Researcher: The target is ribosome-binding factor A from the Parcubacteria group: MKTTKAEKMREAIRHAAAEFMAEASNRTSLVTVTNVHLAKRGDSATVLITVFPDDKEKEALEFASRQGGALRDFISKRISLQRVPYISFALDVGEKNRQKLDELSNS

The starting binder is a nanobody: QVQLVESVGGLVQPGDSLRLSCAASGPNFDRYSMAWFRQVPGKEREFVSHIFPSGLTYYADSVEGRFTISRDSAKRTVYLQMNTLAPEDTAAYYCAAISGGSYSYDFQEFVDSWGQGTLVTVSS

Predicted complex (target, then binder):
């Protein structure tokens, strides 16, 4: 099957984000990039992550939010894009369900 | 900063469909995550659905497959299509806007602006 231009862009962003996050966060928590959701127009992307240990999830998301500019710069230097998309971060869907389960076990 | 106005809800029968809309005013609509929450009187406000700036969507387990969230940048509006409504869907529905570069599934903590809420009643 042919890989579309959008699919190539999404994978390039995922790879760059994974590399960036591995360098930035390997001592306080393990952050893994699991996927990237790219807008149809390519002007926005949501980077999906998981975080270990679980109690570091909020901290990791807050850290990632402060790194948006640095990540965009990192991407611009590694990928030939006409315009680097706006980057947001979100926990993976499976991680959301696991966190909900933990909350219920404490009540 | 952003102001949100939900459409009028309604009274419907089990199995019916209803579409809610939420019009946003103010700058940077395209940078907000938009979400729907609902609240049954006497209970905590609960998450229903979320749509990210990229178009990525999340749903609560109780509505997945029946509800669809979408957004229209030109109209600065977010929608909630509610299909196969049941009495347990009766609640006040709230539109929410969440700004920033990082998003958590714990949306209430990060909500910048809430709509006024609109009542949806599914008769039993």
């Amino acid at each position: 099957m042919k890989t579309t231009k959008a699919e190539k862009m999404r994978e390039a962003i995922r790879h760059a984000a994974a590399e960036f996050m591995a360098e930035a966060s390997n001592r306080t928590s393990l952050v893994t990039v699991t996927n990237v959701h790219l807008a149809k127009r390519g002007d926005s992307a949501t980077v999906l992550i998981t975080v270990f240990p679980d109690d570091k999830e909020k901290e990791a998301l807050e850290f990632a939010s402060r790194q948006g500019g640095a990540l965009r710069d990192f991407i611009s230097k590694r990928i030939s894009l006409q315009r680097v998309p706006y980057i947001s971060f979100a926990l993976d869907v499976g991680e959301k369900n696991r966190q909900k389960l933990d909350e219920l076990s404490n009540s | 900063q952003v102001q949100l106005v939900e459409s009028v809800g309604g009274l419907v029968q089990p199995g019916d469909s209803l579409r809610l809309s939420c019009a946003a005013s103010g700058p940077n609509f395209d940078r907000y995550s938009m979400a729907w929450f609902r609240q049954v009187p006497g209970k905590e406000r609960e998450f229903v659905s979320h749509i990210f700036p990229s178009g990525l969507t999340y749903y609560a387990d109780s509505v997945e497959g029946r509800f669809t969230i979408s957004r229209d940048s030109a109209k600065r509006t977010v929608y909630l299509q509610m299909n196969t409504l049941a009495p347990e869907d009766t609640a006040a529905y709230y539109c929410a806007a969440i700004s920033g570069g990082s998003y958590s599934y714990d949306f209430q903590e990060f909500v910048d602006s809430w709509g006024q809420g609109t009542l949806v009643t599914v008769s039993s």

With each chain numbered sequentially, where do they meet?

Modeller: The binder's CDR2 lies against the target's strands, around His37, Thr46 and Ala90. CDR3 pairs with the backbone of the target's Phe89 and reaches the helix carrying Lys58, Leu61 and Ser65. All structures and binding outcomes here are computed, not measured. Each trial alters the template, meaning the best design so far.

Researcher: How would binding shift with S104A and F107Y in CDR3? Ser104 grazes the target's Leu61, and Phe107 has no lasting contact.

Modeller: It would probably strengthen, so this becomes the template. Tyr107 hydrogen-bonds to the target's Glu57 and rests against Glu57, Lys58 and Leu61, while Ala104 still only grazes Leu61. The binder's Phe110 gains contact with Lys58, though its Ser102 loses a hydrogen bond. The new hydroxyl may anchor the ring, but neither replacement is tested alone.

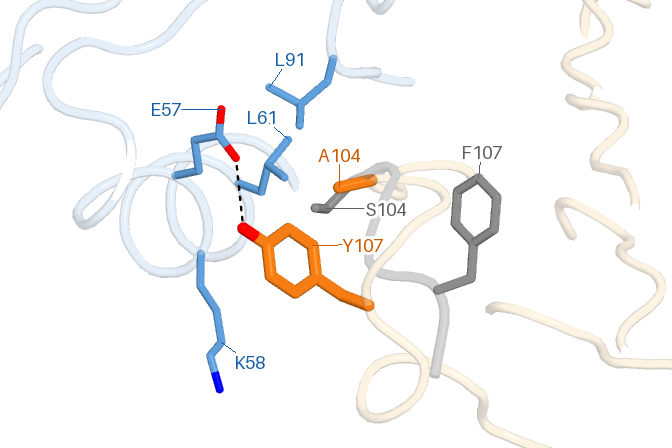
F107Y and S104A near the target's Glu57, Lys58 and Leu61, with old side chains gray, new ones orange and target residues blue. These views use one predicted model apiece and draw its polar contacts as dashes; the discussion ignores those that don't recur across predictions.

Researcher: What would you anticipate from S54N in CDR2? Ser54 hydrogen-bonds to the target's His37, Thr46 and Ser44, and sits against Ala45.

Modeller: A large decline in predicted binding, with no reliable placement of the binder. Serine probably fits a tight polar niche that cannot take the longer amide.

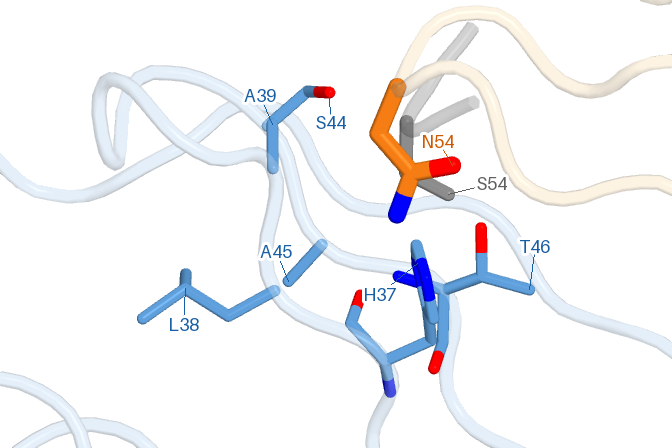
S54N overlaid on the template's pose, near the target's His37, Ser44 and Thr46.

Researcher: Say whether S102N raises binding. Ser102 only brushes the target's Ser65 and Phe89.

Modeller: It doesn't; predicted binding is about flat, and the template stays. Asn102 settles against Ser65, while the binder's Tyr107 loses contact with Leu61, so the two effects may cancel.

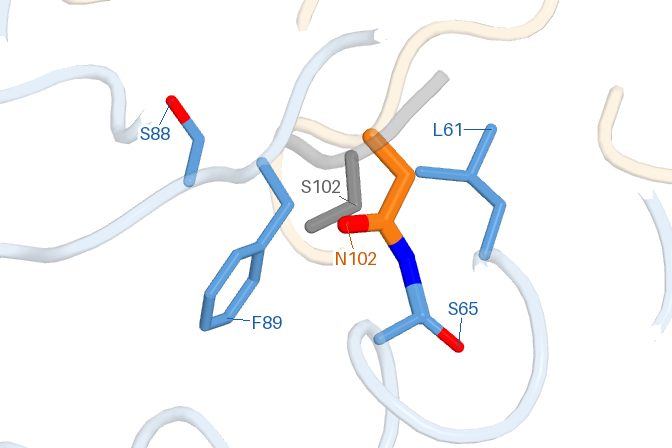
S102N beside the target's Ser65 and Phe89.

Researcher: How would binding shift with S102T at that same spot, together with Y58K? Tyr58, in CDR2, hydrogen-bonds to the backbone of the target's Leu91 and leans on Val93.

Modeller: It would likely weaken. Lys58 of the binder finds no stable partner, and Thr102 makes only glancing contacts. Losing the tyrosine's ring and hydrogen bond is a plausible cause, though threonine may contribute.

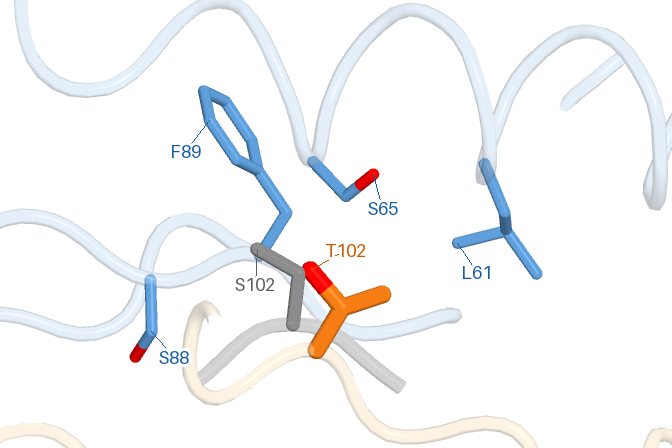
S102T among the target's Leu61, Ser65, Ser88 and Phe89.

Researcher: What would you expect from Y58D, G100D and Y107D? Tyr58 holds the target's Leu91 and Val93, Gly100 skims Tyr86, and Tyr107 engages Glu57, Lys58 and Leu61.

Modeller: A steep predicted decline, leaving no trustworthy pose. Two contacting rings disappear, and an aspartate at 107 could repel the target's Glu57, but the blame cannot be divided.

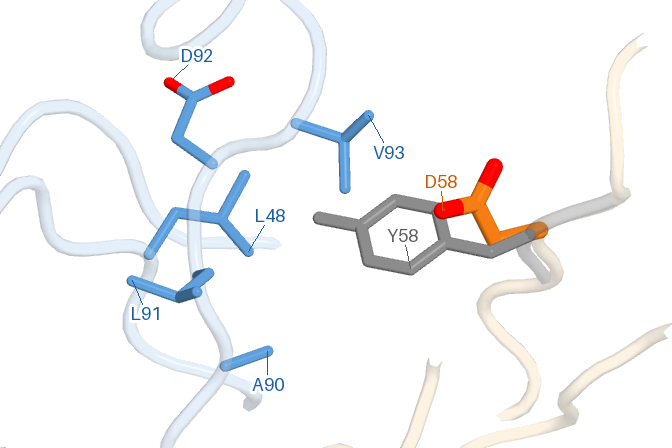
Y58D overlaid on the template's pose, near the target's Leu91, Asp92 and Val93.

Researcher: Do D106E and Y107W raise binding? Asp106 forms a salt bridge with the target's Lys96, and Tyr107 hydrogen-bonds to Glu57 while lying along its helix.

Modeller: They don't; predicted binding hardly moves, so neither is kept. Glu106 retains the salt bridge but approaches the like-charged Glu57. Trp107 lacks the hydrogen bond, yet covers the target's Glu57, Lys58 and Leu91, suggesting that another large aromatic can serve here.

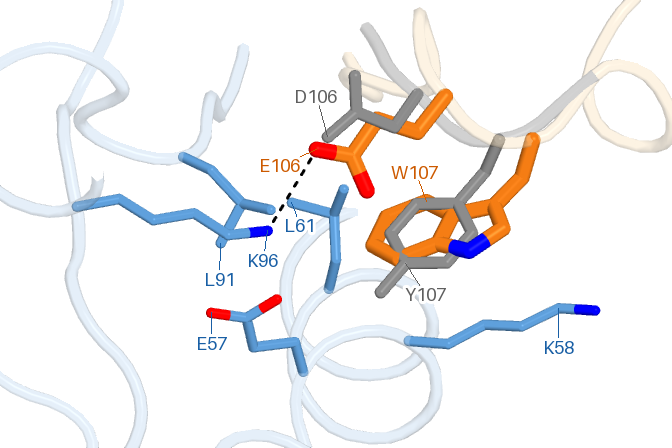
D106E and Y107W near the target's Glu57, Lys58, Leu91 and Lys96.

Researcher: How would binding respond to Y103G? In the template, Tyr103 makes only faint contact with the target's Phe89, Ala90 and Leu91.

Modeller: It would probably strengthen, and Gly103 is carried forward. It restores the backbone-to-backbone hydrogen bond with Phe89 seen in the starting design, although the binder's Tyr107 slips off Leu61. Removing the side chain likely lets the loop lie closer to the target's strand.

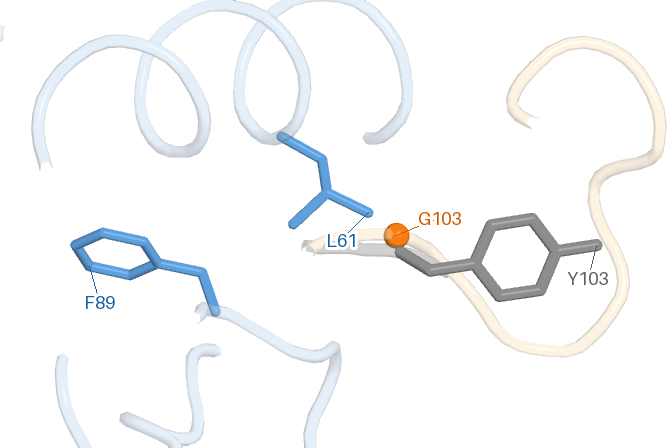
Y103G beside the target's Leu61 and Phe89.

Researcher: What do you anticipate from A104M with E109N? Ala104 now rests on the target's Leu91, and Glu109 lies against its Lys58 in a salt bridge.

Modeller: A decline in modelled binding. Met104 reaches the target's Lys58, Leu61 and Leu91, but Asn109 holds nothing steadily, and the binder's Tyr107 loses its hydrogen bond to Glu57. The lost charge pair, crowding by methionine, or both could be responsible.

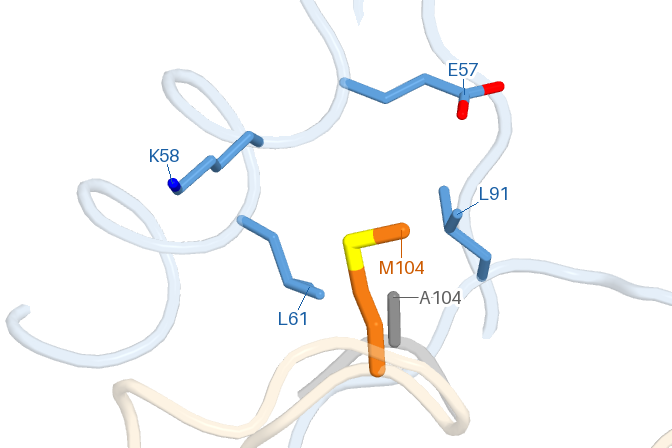
A104M among the target's Glu57, Lys58, Leu61 and Leu91.

Researcher: Say whether F52Y with D106S raises binding. Phe52, in CDR2, lies on the target's Thr46 and Ala90, while Asp106 no longer has a steady partner.

Modeller: It does in the prediction, and both enter the template. Tyr52 keeps the same contacts, and Ser106 just brushes Leu91. The binder's Ser54 and Leu56 gain contact with the target's Ala39 and Leu48, respectively. CDR2 may seat more snugly, though neither replacement can be credited alone.

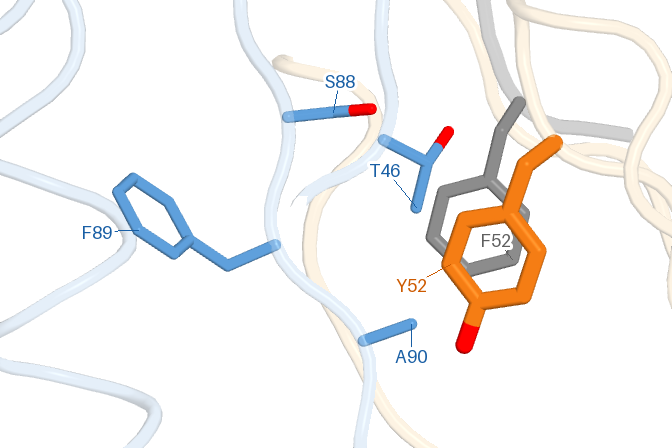
F52Y near the target's Thr46 and Ala90.

Researcher: How would binding shift with G103R and F110H? Gly103 pairs with the backbone of the target's Phe89, and Phe110 covers Leu61 and Glu62.

Modeller: It would likely weaken sharply, and no dependable pose emerges. Arginine may obstruct the backbone pairing, while histidine offers Leu61 a smaller, more polar ring.

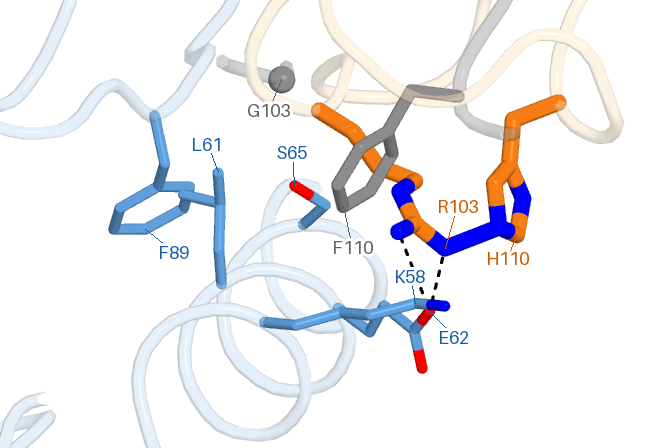
G103R and F110H near the target's Leu61, Glu62 and Phe89.

Researcher: What would you expect from G103M with E109D? These are the glycine bonded to the target's Phe89 and the glutamate paired with its Lys58.

Modeller: A large predicted decline, with the binder's placement uncertain. Aspartate keeps the charge but has less reach. Bulk at 103 is also suspect, since glycine outperforms tyrosine there, but methionine and arginine each come with a second replacement.

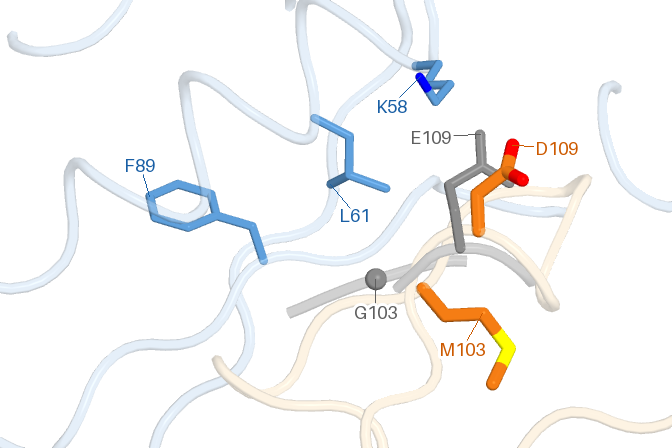
G103M and E109D overlaid on the template's pose, near the target's Lys58 and Phe89.

Researcher: Does Y58R alone raise binding? Tyr58 still bonds to the backbone of the target's Leu91 and touches Val93.

Modeller: It doesn't; it lowers predicted binding. Arg58 preserves the hydrogen bond but loses Val93, and the binder's Leu56 comes off Leu48. The hydrogen bond alone seems insufficient without the ring's nonpolar contact.

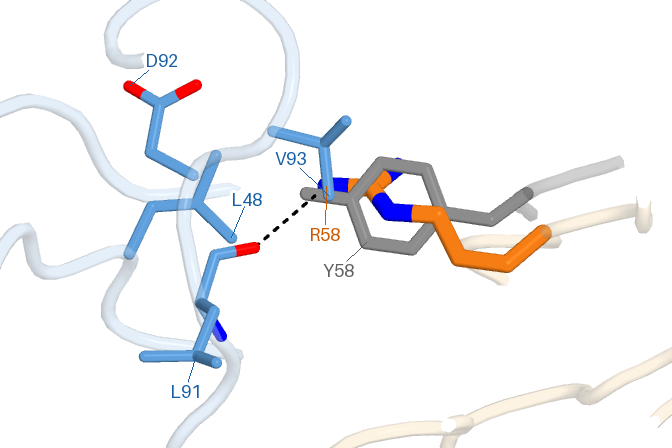
Y58R near the target's Leu48, Leu91 and Val93.

Researcher: How would binding shift with M34I? Met34, in CDR1, has no regular contact with the target.

Modeller: It would probably not shift, so the template stands. Ile34 also stays clear of the target, though the binder's Ser54 loses contact with Ala39. This position usually faces the nanobody's core, where another hydrophobic residue may fit.

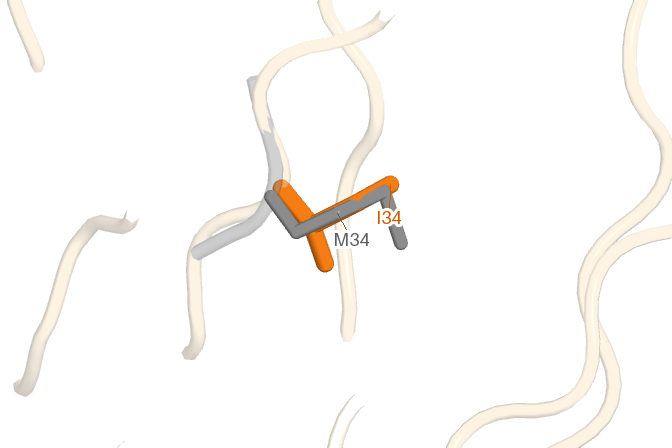
M34I, with no target residue close enough to be drawn.

Researcher: What do you anticipate from L56E, Y58I and G100I? Leu56 nestles against the target's His37, Thr46 and Leu48, Tyr58 holds Leu91 and Val93, and Gly100's backbone now hydrogen-bonds to Tyr86.

Modeller: A severe drop in predicted binding, without a credible pose. Glutamate puts charge on a partly nonpolar patch, isoleucine cannot supply tyrosine's hydrogen bond, and a branched residue at 100 may distort the loop. Any of these could matter.

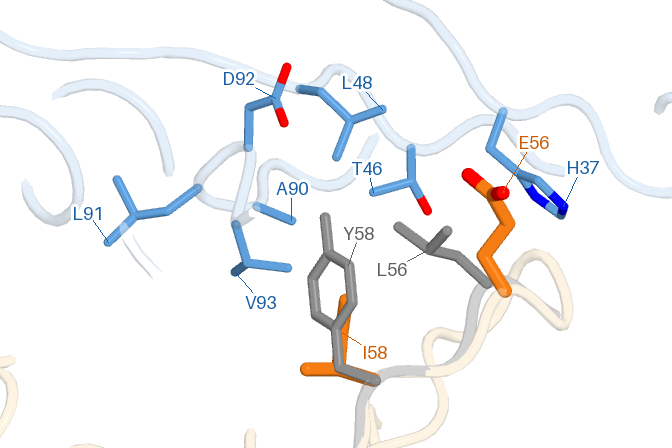
L56E and Y58I overlaid on the template's pose, near the target's His37, Leu48, Leu91 and Val93.

Researcher: Say whether Y58S with G100F raises binding. Again, Tyr58 holds the target's Leu91 and Val93, and Gly100 bonds to Tyr86.

Modeller: It doesn't; predicted binding falls greatly, and the pose is unresolved. Serine is probably too short to stand in for tyrosine, and phenylalanine may crowd the loop. Gly100 is only ever replaced alongside Tyr58, so its own importance remains uncertain.

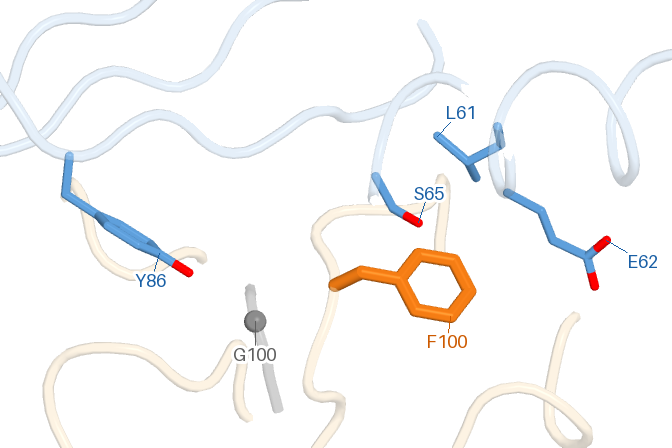
G100F overlaid on the template's pose, near the target's Ser65 and Tyr86.

Researcher: How would binding shift with S99N, Y105A and V111F in CDR3? Tyr105 touches the target's Val93, while Ser99 and Val111 have no persistent contacts.

Modeller: It would probably strengthen, and all three join the template. None of the new residues holds the target steadily, though the binder's Phe110 regains contact with Lys58. The contacts don't really explain the gain; a change in loop shape is one possibility.

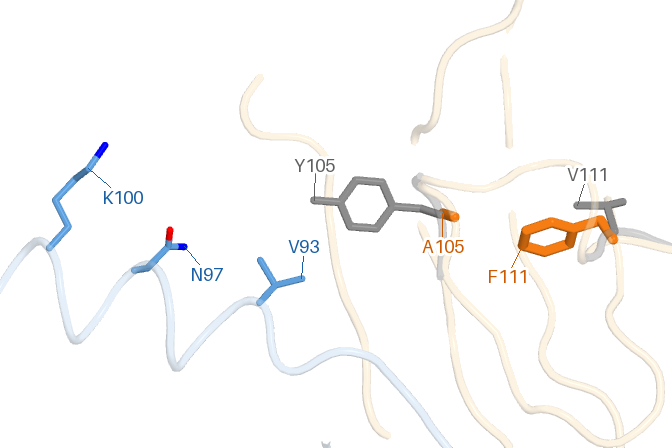
Y105A and V111F, with the target's Val93, Asn97 and Lys100.

Researcher: What would you expect from S102I? Ser102 now sits against the target's Ser65 and Phe89, and hydrogen-bonds to Phe89's backbone.

Modeller: A large predicted decline. Ile102 keeps only the Ser65 contact, while the binder's Gly103 loses its bond to Phe89 and Ala104 leaves Leu91. Since asparagine is tolerated in an earlier template, the likely trouble is a branched, nonpolar side chain dislodging the loop.

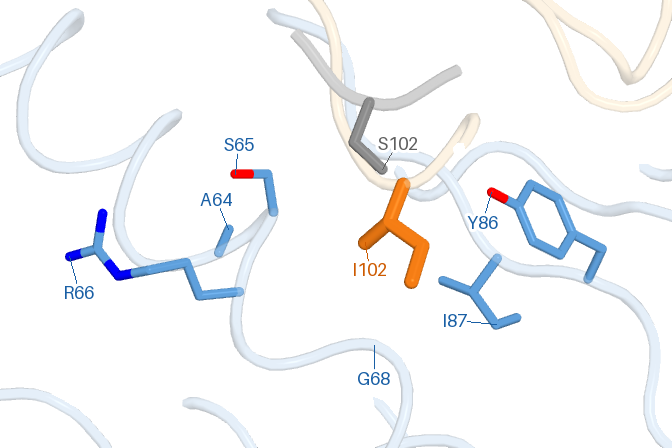
S102I, with the template overlaid on the new pose, near the target's Ser65, Tyr86 and Ile87.

Researcher: Which design is best overall?

Modeller: The one carrying F52Y, S99N, Y103G, S104A, Y105A, D106S, F107Y and V111F. It is predicted to bind far better than the start, with a confidently modelled interface. Its sequence is: QVQLVESVGGLVQPGDSLRLSCAASGPNFDRYSMAWFRQVPGKEREFVSHIYPSGLTYYADSVEGRFTISRDSAKRTVYLQMNTLAPEDTAAYYCAAINGGSGAASYQEFFDSWGQGTLVTVSS

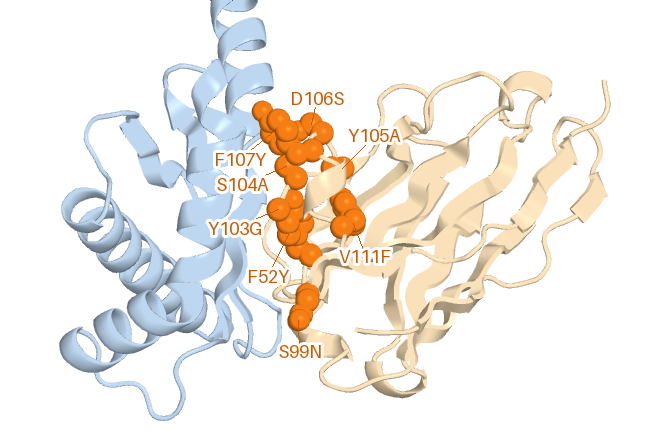
The final complex, with the target pale blue, the binder pale orange and side chains that differ from the start as orange spheres.

Researcher: What does this target want from a binder?

Modeller: In CDR2, the predictions favor an aromatic at 52 over the target's Thr46 and Ala90, a small serine at 54 bonding to His37 and Thr46, and tyrosine at 58, supplying both a hydrogen bond to Leu91 and contact with Val93. Leucine at 56 covers Leu48, though it is never tested alone.

In CDR3, they favor a compact stretch along the target's Phe89 strand: small and polar at 102, glycine at 103 and, less certainly, glycine at 100 and alanine at 104. Against the target's helix, they favor a large aromatic at 107 near Glu57, with combined replacements also pointing to glutamate at 109 for Lys58 and phenylalanine at 110 over Leu61.

They argue against enlarging Ser54, replacing Tyr58 even with another hydrogen-bond donor, and putting branched nonpolar bulk at 102 or large side chains at 103.